# Fitting an antibody to the delta subunit of ATP synthase

How do you grip a surface that puts oily side chains right beside charged ones? The oily groups gain from being covered, while the charged groups resist losing their water unless they get a polar partner in exchange. That is the problem at our site, a patch of helices and loops on ATP synthase subunit delta from Streptococcus sanguinis.

Here is the target sequence: MDKKQYAIIEKYALPFVQTVFEKGQQEDVFEKLSQIKAVFAETGLADFLSHIGISDHEKEKSLRLFQNSGSQLLDNLIEIVILNHREDLFYEIVLESQHQLEKISNEFEVTLRSVQPLTASQKEKIRPIIEQKMGLKVRSLKEELDSSLIGGFVISANNKTIDASIKRQLQVIKEKLK

And here is the starting antibody Fv: VH: EVKLLESGPGLVQPSQTLSLTCTVSGFSLTKNHISWVRQPPGKGLEWIAAIFAAGSTNYNSALKSRLSINRDTSKSQVFLKMNSLQTEDTAIYFCTRGGSKKKPGYWGPGTMVTVSS VL: DIQMTQSPPSLSASLGDKVTITCQASQDINDKVAWYQQKPGKAPRQLIRYASQLALGTPSRFSGSGSGRDFSFSISNVASEDIASYYCLQGRGTLTFGAGTKLEIK

Structure prediction before any mutation:
Amino acid sequence: MDKKQYAIIEKYALPFVQTVFEKGQQEDVFEKLSQIKAVFAETGLADFLSHIGISDHEKEKSLRLFQNSGSQLLDNLIEIVILNHREDLFYEIVLESQHQLEKISNEFEVTLRSVQPLTASQKEKIRPIIEQKMGLKVRSLKEELDSSLIGGFVISANNKTIDASIKRQLQVIKEKLK
Amino acid sequence: EVKLLESGPGLVQPSQTLSLTCTVSGFSLTKNHISWVRQPPGKGLEWIAAIFAAGSTNYNSALKSRLSINRDTSKSQVFLKMNSLQTEDTAIYFCTRGGSKKKPGYWGPGTMVTVSS
Amino acid sequence: DIQMTQSPPSLSASLGDKVTITCQASQDINDKVAWYQQKPGKAPRQLIRYASQLALGTPSRFSGSGSGRDFSFSISNVASEDIASYYCLQGRGTLTFGAGTKLEIK
């Protein structure tokens, strides 16, 4: 991400999140941001909004579909983004806003990468271990399969990673033998 | 492997209707946007029209009354129609899928259209 | 429509030079400019997006800057493969290209 673009994204996300927190709406707004992220994951909307070959007017029409969300604060954010012609940054503003809400609550979506899926029992047992080792609360555990790990797991949240994969252990041994 | 290929009539007479086809492969038209851009010989680029992943369209305002863009997503084809051709419509016509942060942009090689009596 | 006034219309450079091409928009377009390279007989290629971001695969000797109405595109250490026409594109309104700049190597 371009340093200049990140600064612009923060100018929208930080005041929005502060206001959401001051009004005690963080749970409601977090869920609504997750719903918007799900729409982006299922569609080409992120590419559409970031595509320089599509005019602001066409992008504006797409963003207005998210208004009337049930959150006046979120609807106002969308309006400000449209009025400033920054529809191209909307997805990034959503991502940053949700990340900032996680930081304020110290409650994060945690990604677990493993070769095989964990059972429900294993996930329940690993949750408090993650919380203790990373110093955070687990909002949700997102599981990703990665056969390249060979075995073990990698846990990541809040830009931190605990790498307990067999792939990493083999790499460490290989480096020591050089 | 992403590819775009234009096809068209080559030589047409004034007042006739131009029909161009862009055939794509390696990606879905329902998840990508296609634009047409033209270039008269020895001159610059001119954006003409787009069809978006959701099926909506946008046209160059000066040409809008003569243009239509459609697609057949099952055949991976985008169609451009331009009515009432004039000699100044002589150009190379390109179809393109624009790049994004995560996807590179691609252009077809272009197809020459000559409007002459 | 928003017009893009591109200059110069042509320029000659020696290998290793730094060259700069400018575009001025008829109104404020934030950072919504792209720059395209078109080699003779070829389709255009996007080099720069959003005024300063390198498109995927663009060499770092290409750069862009500007915001509002005034934009610049530069090539440092010009090479023979840079013989091309260069176009700016504004992406705020109905898309319009600049008239182009033809780069030749002495």
């Amino acid at each position: 991400m371009d340093k200049k673009q990140y600064a612009i994204i923060e100018k929208y996300a930080l005041p929005f999140v502060q206001t959401v927190f001051e009004k005690g709406q963080q749970e409601d707004v977090f869920e609504k941001l997750s719903q918007i992220k799900a729409v982006f994951a299922e569609t080409g909307l992120a590419d559409f909004l970031s595509h320089i070959g599509i005019s602001d007017h066409e992008k504006e029409k797409s963003l207005r579909l998210f208004q009337n969300s049930g959150s006046q604060l979120l609807d106002n954010l969308i309006e400000i983004v449209i009025l400033n012609h920054r529809e191209d940054l909307f997805y990034e503003i959503v991502l940053e806003s949700q990340h900032q809400l996680e930081k304020i609550s110290n409650e994060f979506e945690v990604t677990l990468r493993s070769v095989q899926p964990l059972t429900a029992s294993q996930k329940e047992k690993i949750r408090p271990i993650i919380e203790q080792k990373m110093g955070l609360k687990v909002r949700s555990l997102k599981e990703e399969l990665d056969s390249s790990l060979i075995g073990g797991f990698v846990i990541s949240a809040n830009n931190k990673t605990i790498d307990a994969s067999i792939k990493r252990q083999l790499q460490v041994i290989k480096e020591k033998l050089k | 492997e992403v590819k775009l290929l234009e096809s068209g009539p080559g030589l047409v007479q004034p007042s006739q209707t131009l029909s161009l086809t862009c055939t794509v492969s390696g990606f879905s038209l329902t998840k990508n946007h296609i634009s047409w851009v033209r270039q008269p010989p020895g001159k610059g680029l001119e954006w003409i029209a787009a069809i978006f992943a959701a099926g909506s369209t946008n046209y160059n305002s000066a040409l809008k009354s003569r243009l239509s863009i459609n697609r057949d997503t099952s055949k991976s084809q985008v169609f451009l129609k331009m009515n009432s051709l004039q000699t100044e419509d002589t150009a190379i016509y390109f179809c393109t899928r624009g790049g994004s942060k995560k996807k590179p942009g691609y252009w077809g090689p272009g197809t020459m259209v000559t409007v002459s009596s | 429509d928003i017009q893009m006034t591109q200059s110069p219309p042509s320029l000659s450079a020696s290998l290793g030079d730094k060259v700069t091409i400018t575009c001025q928009a008829s109104q404020d377009i934030n950072d919504k400019v792209a720059w395209y390279q078109q080699k003779p007989g070829k389709a255009p290629r996007q080099l720069i997006r959003y005024a300063s971001q390198l498109a995927l695969g663009t060499p770092s000797r290409f750069s862009g800057s500007g915001s509002g109405r005034d934009f610049s595109f530069s090539i440092s250490n010009v090479a023979s493969e840079d013989i091309a026409s260069y176009y700016c594109l504004q992406g705020r309104g109905t898309l319009t290209f600049g008239a182009g700049t033809k780069l030749e190597i002495k």

Every structure and outcome here is a model's prediction, and experiments might tell a different story.

Binder residues always carry VH or VL, and all others belong to the target. Numbering runs sequentially along each chain, rather than by an antibody scheme. A script chooses the replacements and applies them to the working design, the best one so far.

## 1. A VH asparagine and a VL leucine

We begin with VH N58->D/VL L95->A. The asparagine, in CDR-H2, only grazes target S55 and E58, while the leucine, in CDR-L3, rests against G53.

By the score this design is superior, and it becomes the working design. VH D58 has no lasting contact, and VL A95 just brushes G53. Meanwhile VH H33 trades its packing on F48 for a hydrogen bond to H51. Perhaps the smaller side chain lets the target loop settle differently, but we cannot separate the two replacements.

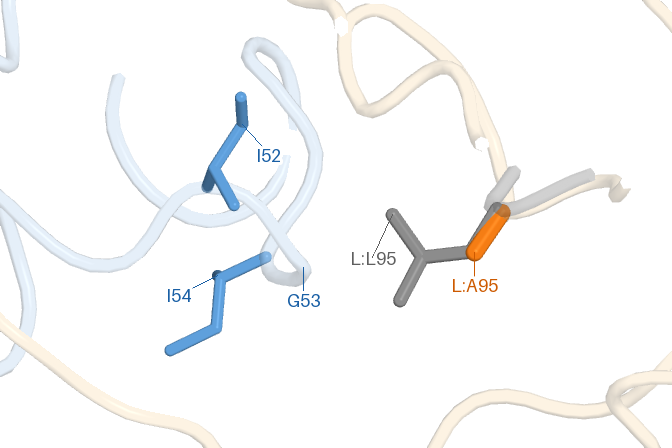
VL L95->A beside target I52, G53 and I54, with the old side chain gray, the new one orange and target residues blue. These views use one predicted model apiece and draw its polar contacts as dashes; the description keeps to bonds found in a majority of the models.

## 2. A glycine and a threonine in CDR-L3

Now take VL G91->P/VL T94->I. The glycine lies lightly along target I52, I54, S55 and D56, and the threonine skims S55.

The result is far inferior, and the model finds no convincing placement for the antibody. Proline restricts the backbone and isoleucine removes a hydroxyl, so either could disturb this loop.

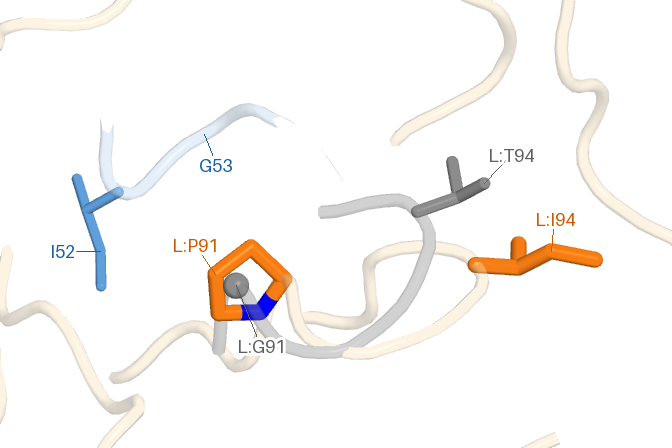
VL G91->P/VL T94->I with target I52 and G53.

## 3. CDR-H1 with CDR-L3

In VH H33->L/VL G91->F, we change the same glycine along with the histidine that hydrogen-bonds to H51 and packs against H51 and I54.

This pair scores as inferior. VH L33 keeps the packing but cannot make the hydrogen bond. VL F91 reaches I52, and VH K101 gains contacts with S50 and D88. However, VL A34 leaves I52, VL R49 loses its bond to the S50 backbone, and VL Y50 stops packing on S50. The new ring may be displacing useful neighbors.

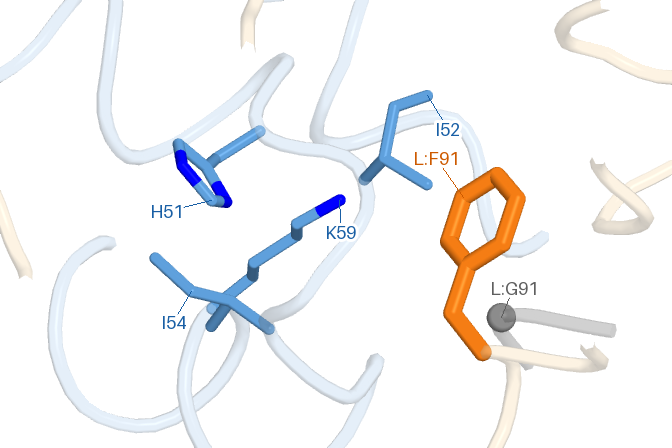
VL G91->F among target H51, I52, I54 and K59.

## 4. A serine and an arginine in VL

Consider VL S52->Y/VL R92->H. The serine, in CDR-L2, has no regular partner. The arginine, in CDR-L3, makes a salt bridge and a backbone hydrogen bond with D56, and both packs against and hydrogen-bonds to H85.

The score rates this design superior, so we carry both replacements forward. VL Y52 lies against K4, although VL Q53 loses its bond to Q5. VL H92 keeps the backbone bond, hydrogen-bonds to D56 in place of the salt bridge, and packs on D56 and H85. The tyrosine plausibly extends the interface, while the histidine offers a compact polar fit.

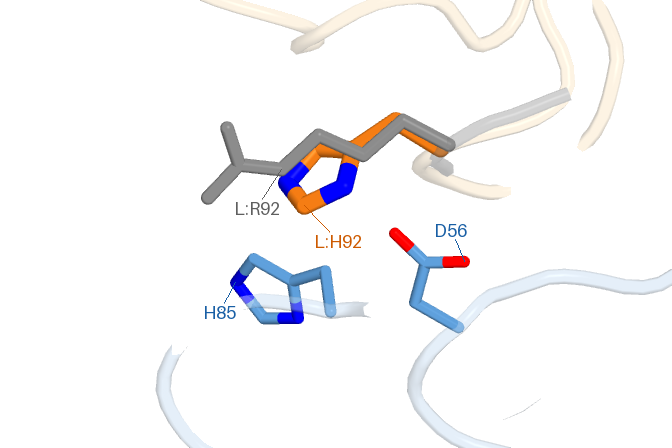
VL R92->H next to target D56 and H85.

## 5. A leucine and a glycine in CDR-L3

With VL L89->T/VL G91->M, we replace a leucine that grazes G53 and the glycine that skirts I52 and I54 through D56.

This one is far inferior, with no reliable binding arrangement. Methionine could crowd the target loop, or threonine could support CDR-L3 less well than leucine does.

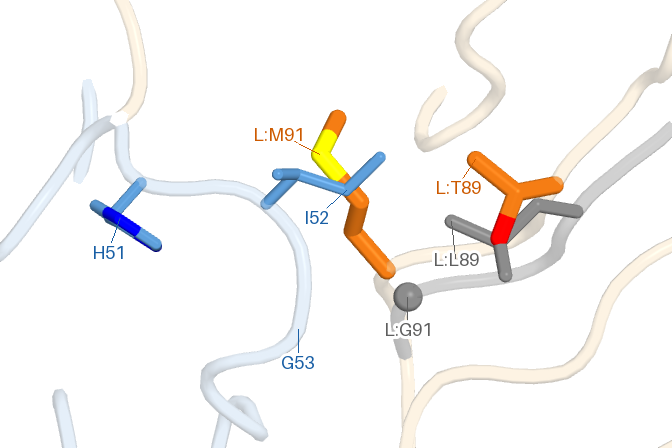
VL L89->T/VL G91->M near target H51, I52 and G53.

## 6. CDR-H3 with CDR-L2

Next comes VH G98->D/VL Y52->V. The glycine hydrogen-bonds to H51 through its backbone, and the tyrosine packs on K4.

By the score, the design is inferior. VH D98 only brushes H51, VL V52 has no steady contact, and VH K101 loses a backbone bond to S50. Valine is probably too short to reach K4, and aspartate may shift the CDR-H3 backbone.

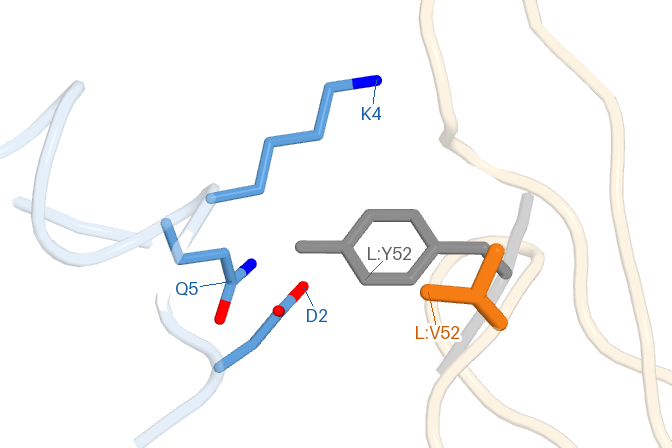
VL Y52->V with target D2, K4 and Q5.

## 7. A glutamine and a histidine in VL

VL Q53->Y/VL H92->R changes a glutamine in faint contact with Q5, and the histidine that bonds to D56 and packs on D56 and H85.

The outcome is inferior. VL Y53 packs on Q5, and VL R92 recovers its D56 salt bridge and H85 hydrogen bond, but VL R49 lets go of the S50 backbone. That loss may matter, though the contacts give no clear explanation. Notice that adding a salt bridge does not guarantee a better design.

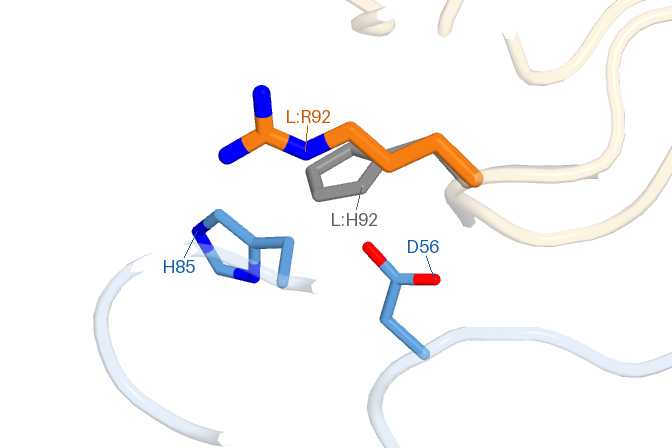
VL H92->R beside target D56 and H85.

## 8. Two glycines

VH G98->N/VL G91->L gives side chains to the glycine whose backbone bonds to H51 and to the one lying along I52 and I54 through D56.

Here the score is far inferior, and no dependable complex emerges. Every replacement of VL G91 so far belongs to a losing design, though always with a second change. Glycine's small size or backbone freedom may suit this spot, but size cannot be everything, since the phenylalanine design still docks.

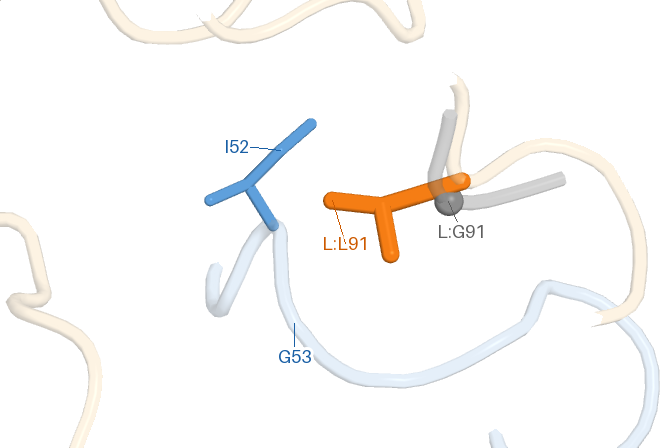
VL G91->L with target I52 and G53.

## 9. A phenylalanine and two lysines

Now we try VH F52->K/VH K101->R/VL K32->D. The phenylalanine, in CDR-H2, covers F48, I54 and E58. VH K101 makes a backbone bond to S50 and a salt bridge to E92. VL K32, in CDR-L1, pairs with D56 and bonds to the H85 backbone, close to the like-charged R86.

The design proves far inferior, and its position on the target is uncertain. Likely costs are a charge on the oily patch and an acid facing D56. Arginine keeps the charge at VH 101, and its own effect is unknown.

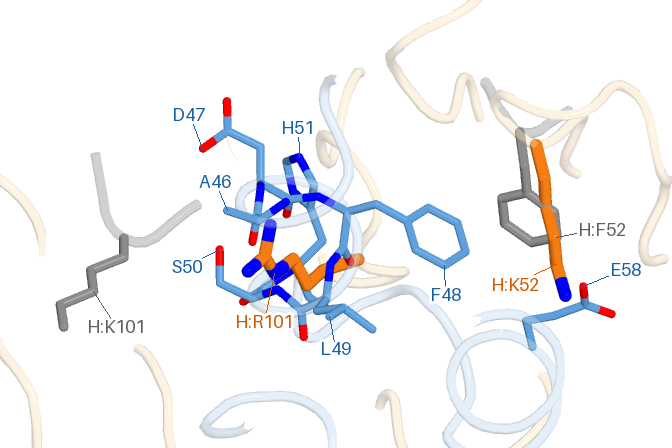
VH F52->K/VH K101->R laid onto the earlier design's pose, with target residues including F48, S50 and E58.

## 10. A glycine and a tyrosine

In VH G98->D/VL Y50->S, the glycine that bonds to H51 changes alongside a CDR-L2 tyrosine. That tyrosine packs on S50, I52 and D88, and hydrogen-bonds to K59 and the S50 backbone.

By the score this is far inferior, with no trustworthy pose. Design 6 carries the same aspartate and still docks, which suggests that losing VL Y50 costs more than losing VL Y52. Serine keeps a hydroxyl but lacks the ring's reach and surface.

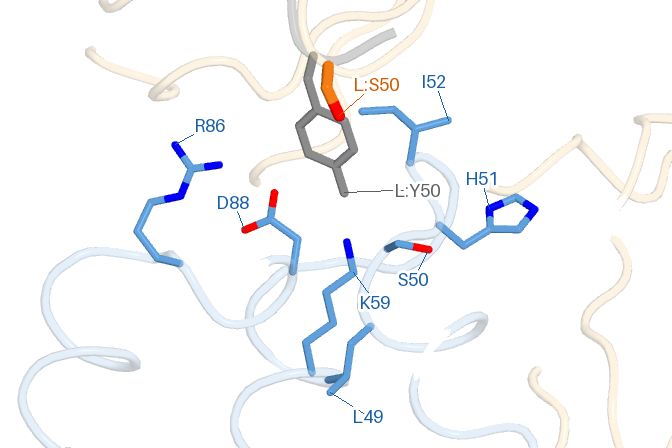
VL Y50->S among target S50, I52, K59 and D88.

## 11. Neighbors in CDR-H3 and a VL alanine

Take VH G99->D/VH S100->Y/VL A55->S. The glycine makes a backbone bond to H51. The serine hydrogen-bonds to D47 and packs on D47 and H51, while the alanine has no steady partner.

This combination is superior by the score and becomes our working design. VH D99 only skims S50 and H51, VL S55 stays clear of the target, and VH Y100 packs on D47 and H51. VH H33 also regains F48. Broader coverage by the ring may outweigh the lost hydrogen bonds, but no replacement is tested alone.

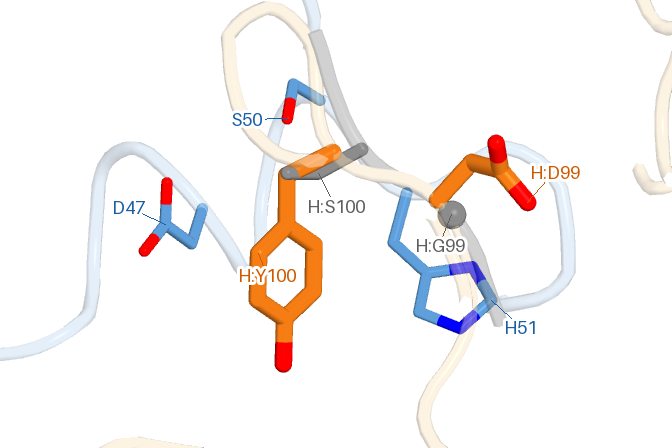
VH G99->D/VH S100->Y with target D47, S50 and H51.

## 12. Three VH lysines

Next is VH K31->R/VH K101->Y/VH K103->Q. The first lysine, in CDR-H1, grazes E42 and G44. The second bonds to S50 and pairs with E92, and the third packs against and pairs with D47.

The score puts this far inferior, and the model cannot settle on a complex. Neither tyrosine nor glutamine can form those salt bridges, which is a likely reason.

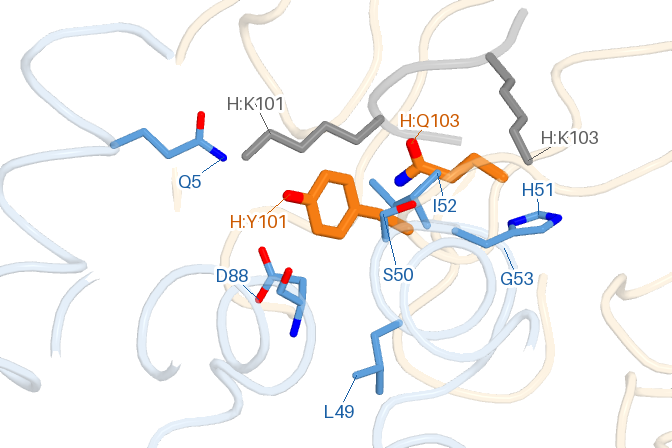
VH K101->Y/VH K103->Q laid onto the earlier design's pose, with target residues including S50, H51 and D88.

## 13. Positions in three loops

VH F52->I/VH G98->A/VL K32->N replaces the ring on F48, I54 and E58, a glycine now just brushing H51, and the lysine that bridges D56 and D88 while holding H85.

We get a far inferior design without a credible pose. Isoleucine is oily but lacks a flat face, and asparagine cannot balance the acids. Alanine may also constrain CDR-H3, so the cause stays ambiguous.

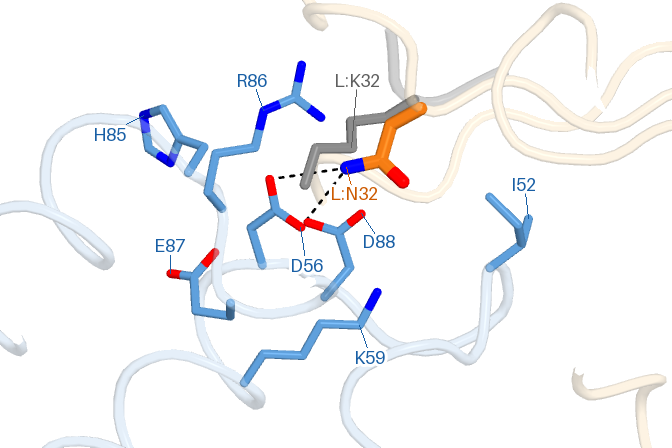
VL K32->N with target residues including D56, H85, R86 and D88.

## 14. The VL framework and CDR-L2

In VL R49->E/VL Y52->L, the framework arginine starts out bonded to the S50 backbone. The tyrosine now packs on D2 and K4 and hydrogen-bonds to D2.

This design comes out inferior. VL E49 packs on I52 instead, and VL L52 keeps only K4. VH H33 swaps F48 for a bond to H51 and VL Q53 bonds to Q5, but VH K101 loses its S50 bond and VH K103 its packing on D47. Neither new side chain can donate a hydrogen bond, which may explain the decline.

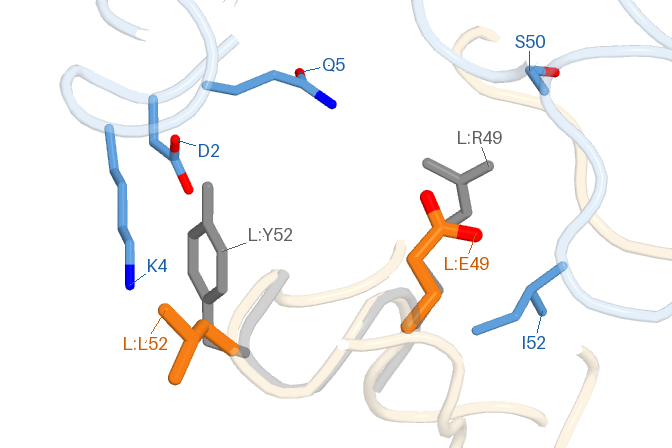
VL R49->E/VL Y52->L near target D2, K4, Q5, S50 and I52.

## What this target asks of a binder

Design 11 is the best overall. It is far superior to the start by the score, with a confidently predicted interface, and it carries VH N58->D/VH G99->D/VH S100->Y and VL S52->Y/VL A55->S/VL R92->H/VL L95->A.

Here is its sequence: VH: EVKLLESGPGLVQPSQTLSLTCTVSGFSLTKNHISWVRQPPGKGLEWIAAIFAAGSTDYNSALKSRLSINRDTSKSQVFLKMNSLQTEDTAIYFCTRGDYKKKPGYWGPGTMVTVSS VL: DIQMTQSPPSLSASLGDKVTITCQASQDINDKVAWYQQKPGKAPRQLIRYAYQLSLGTPSRFSGSGSGRDFSFSISNVASEDIASYYCLQGHGTATFGAGTKLEIK

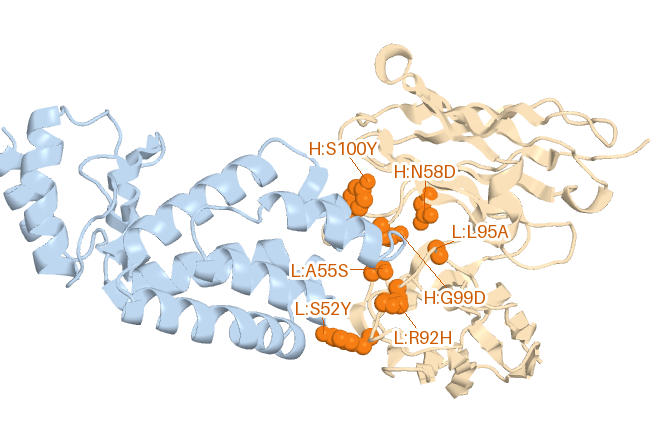
The whole final complex, with the target pale blue, the binder pale orange and side chains that differ from the start as orange spheres.

The predictions favor rings over the target's exposed side chains: VH H33 and VH F52 on F48 and I54, VH Y100 on D47 and H51, and VL H92 on D56 and H85. Tyrosine suits places needing both packing and hydrogen bonds, with VL Y50 at S50, I52 and K59, and VL Y52 at D2 and K4.

They also favor matched polar partners: VH K103 for D47, VH K101 for E92, VL K32 for D56 and D88, VL D31 for R86, and VL R49 as a donor to the S50 backbone.

Small residues appear to suit the approach to the loop from H51 to G53, notably VH G98, VL G91 and VL A95. All these preferences are inferred from combined replacements. With that caution, the predictions argue against replacing those two glycines, stripping away the rings, or removing the positive charges that face the target's acids.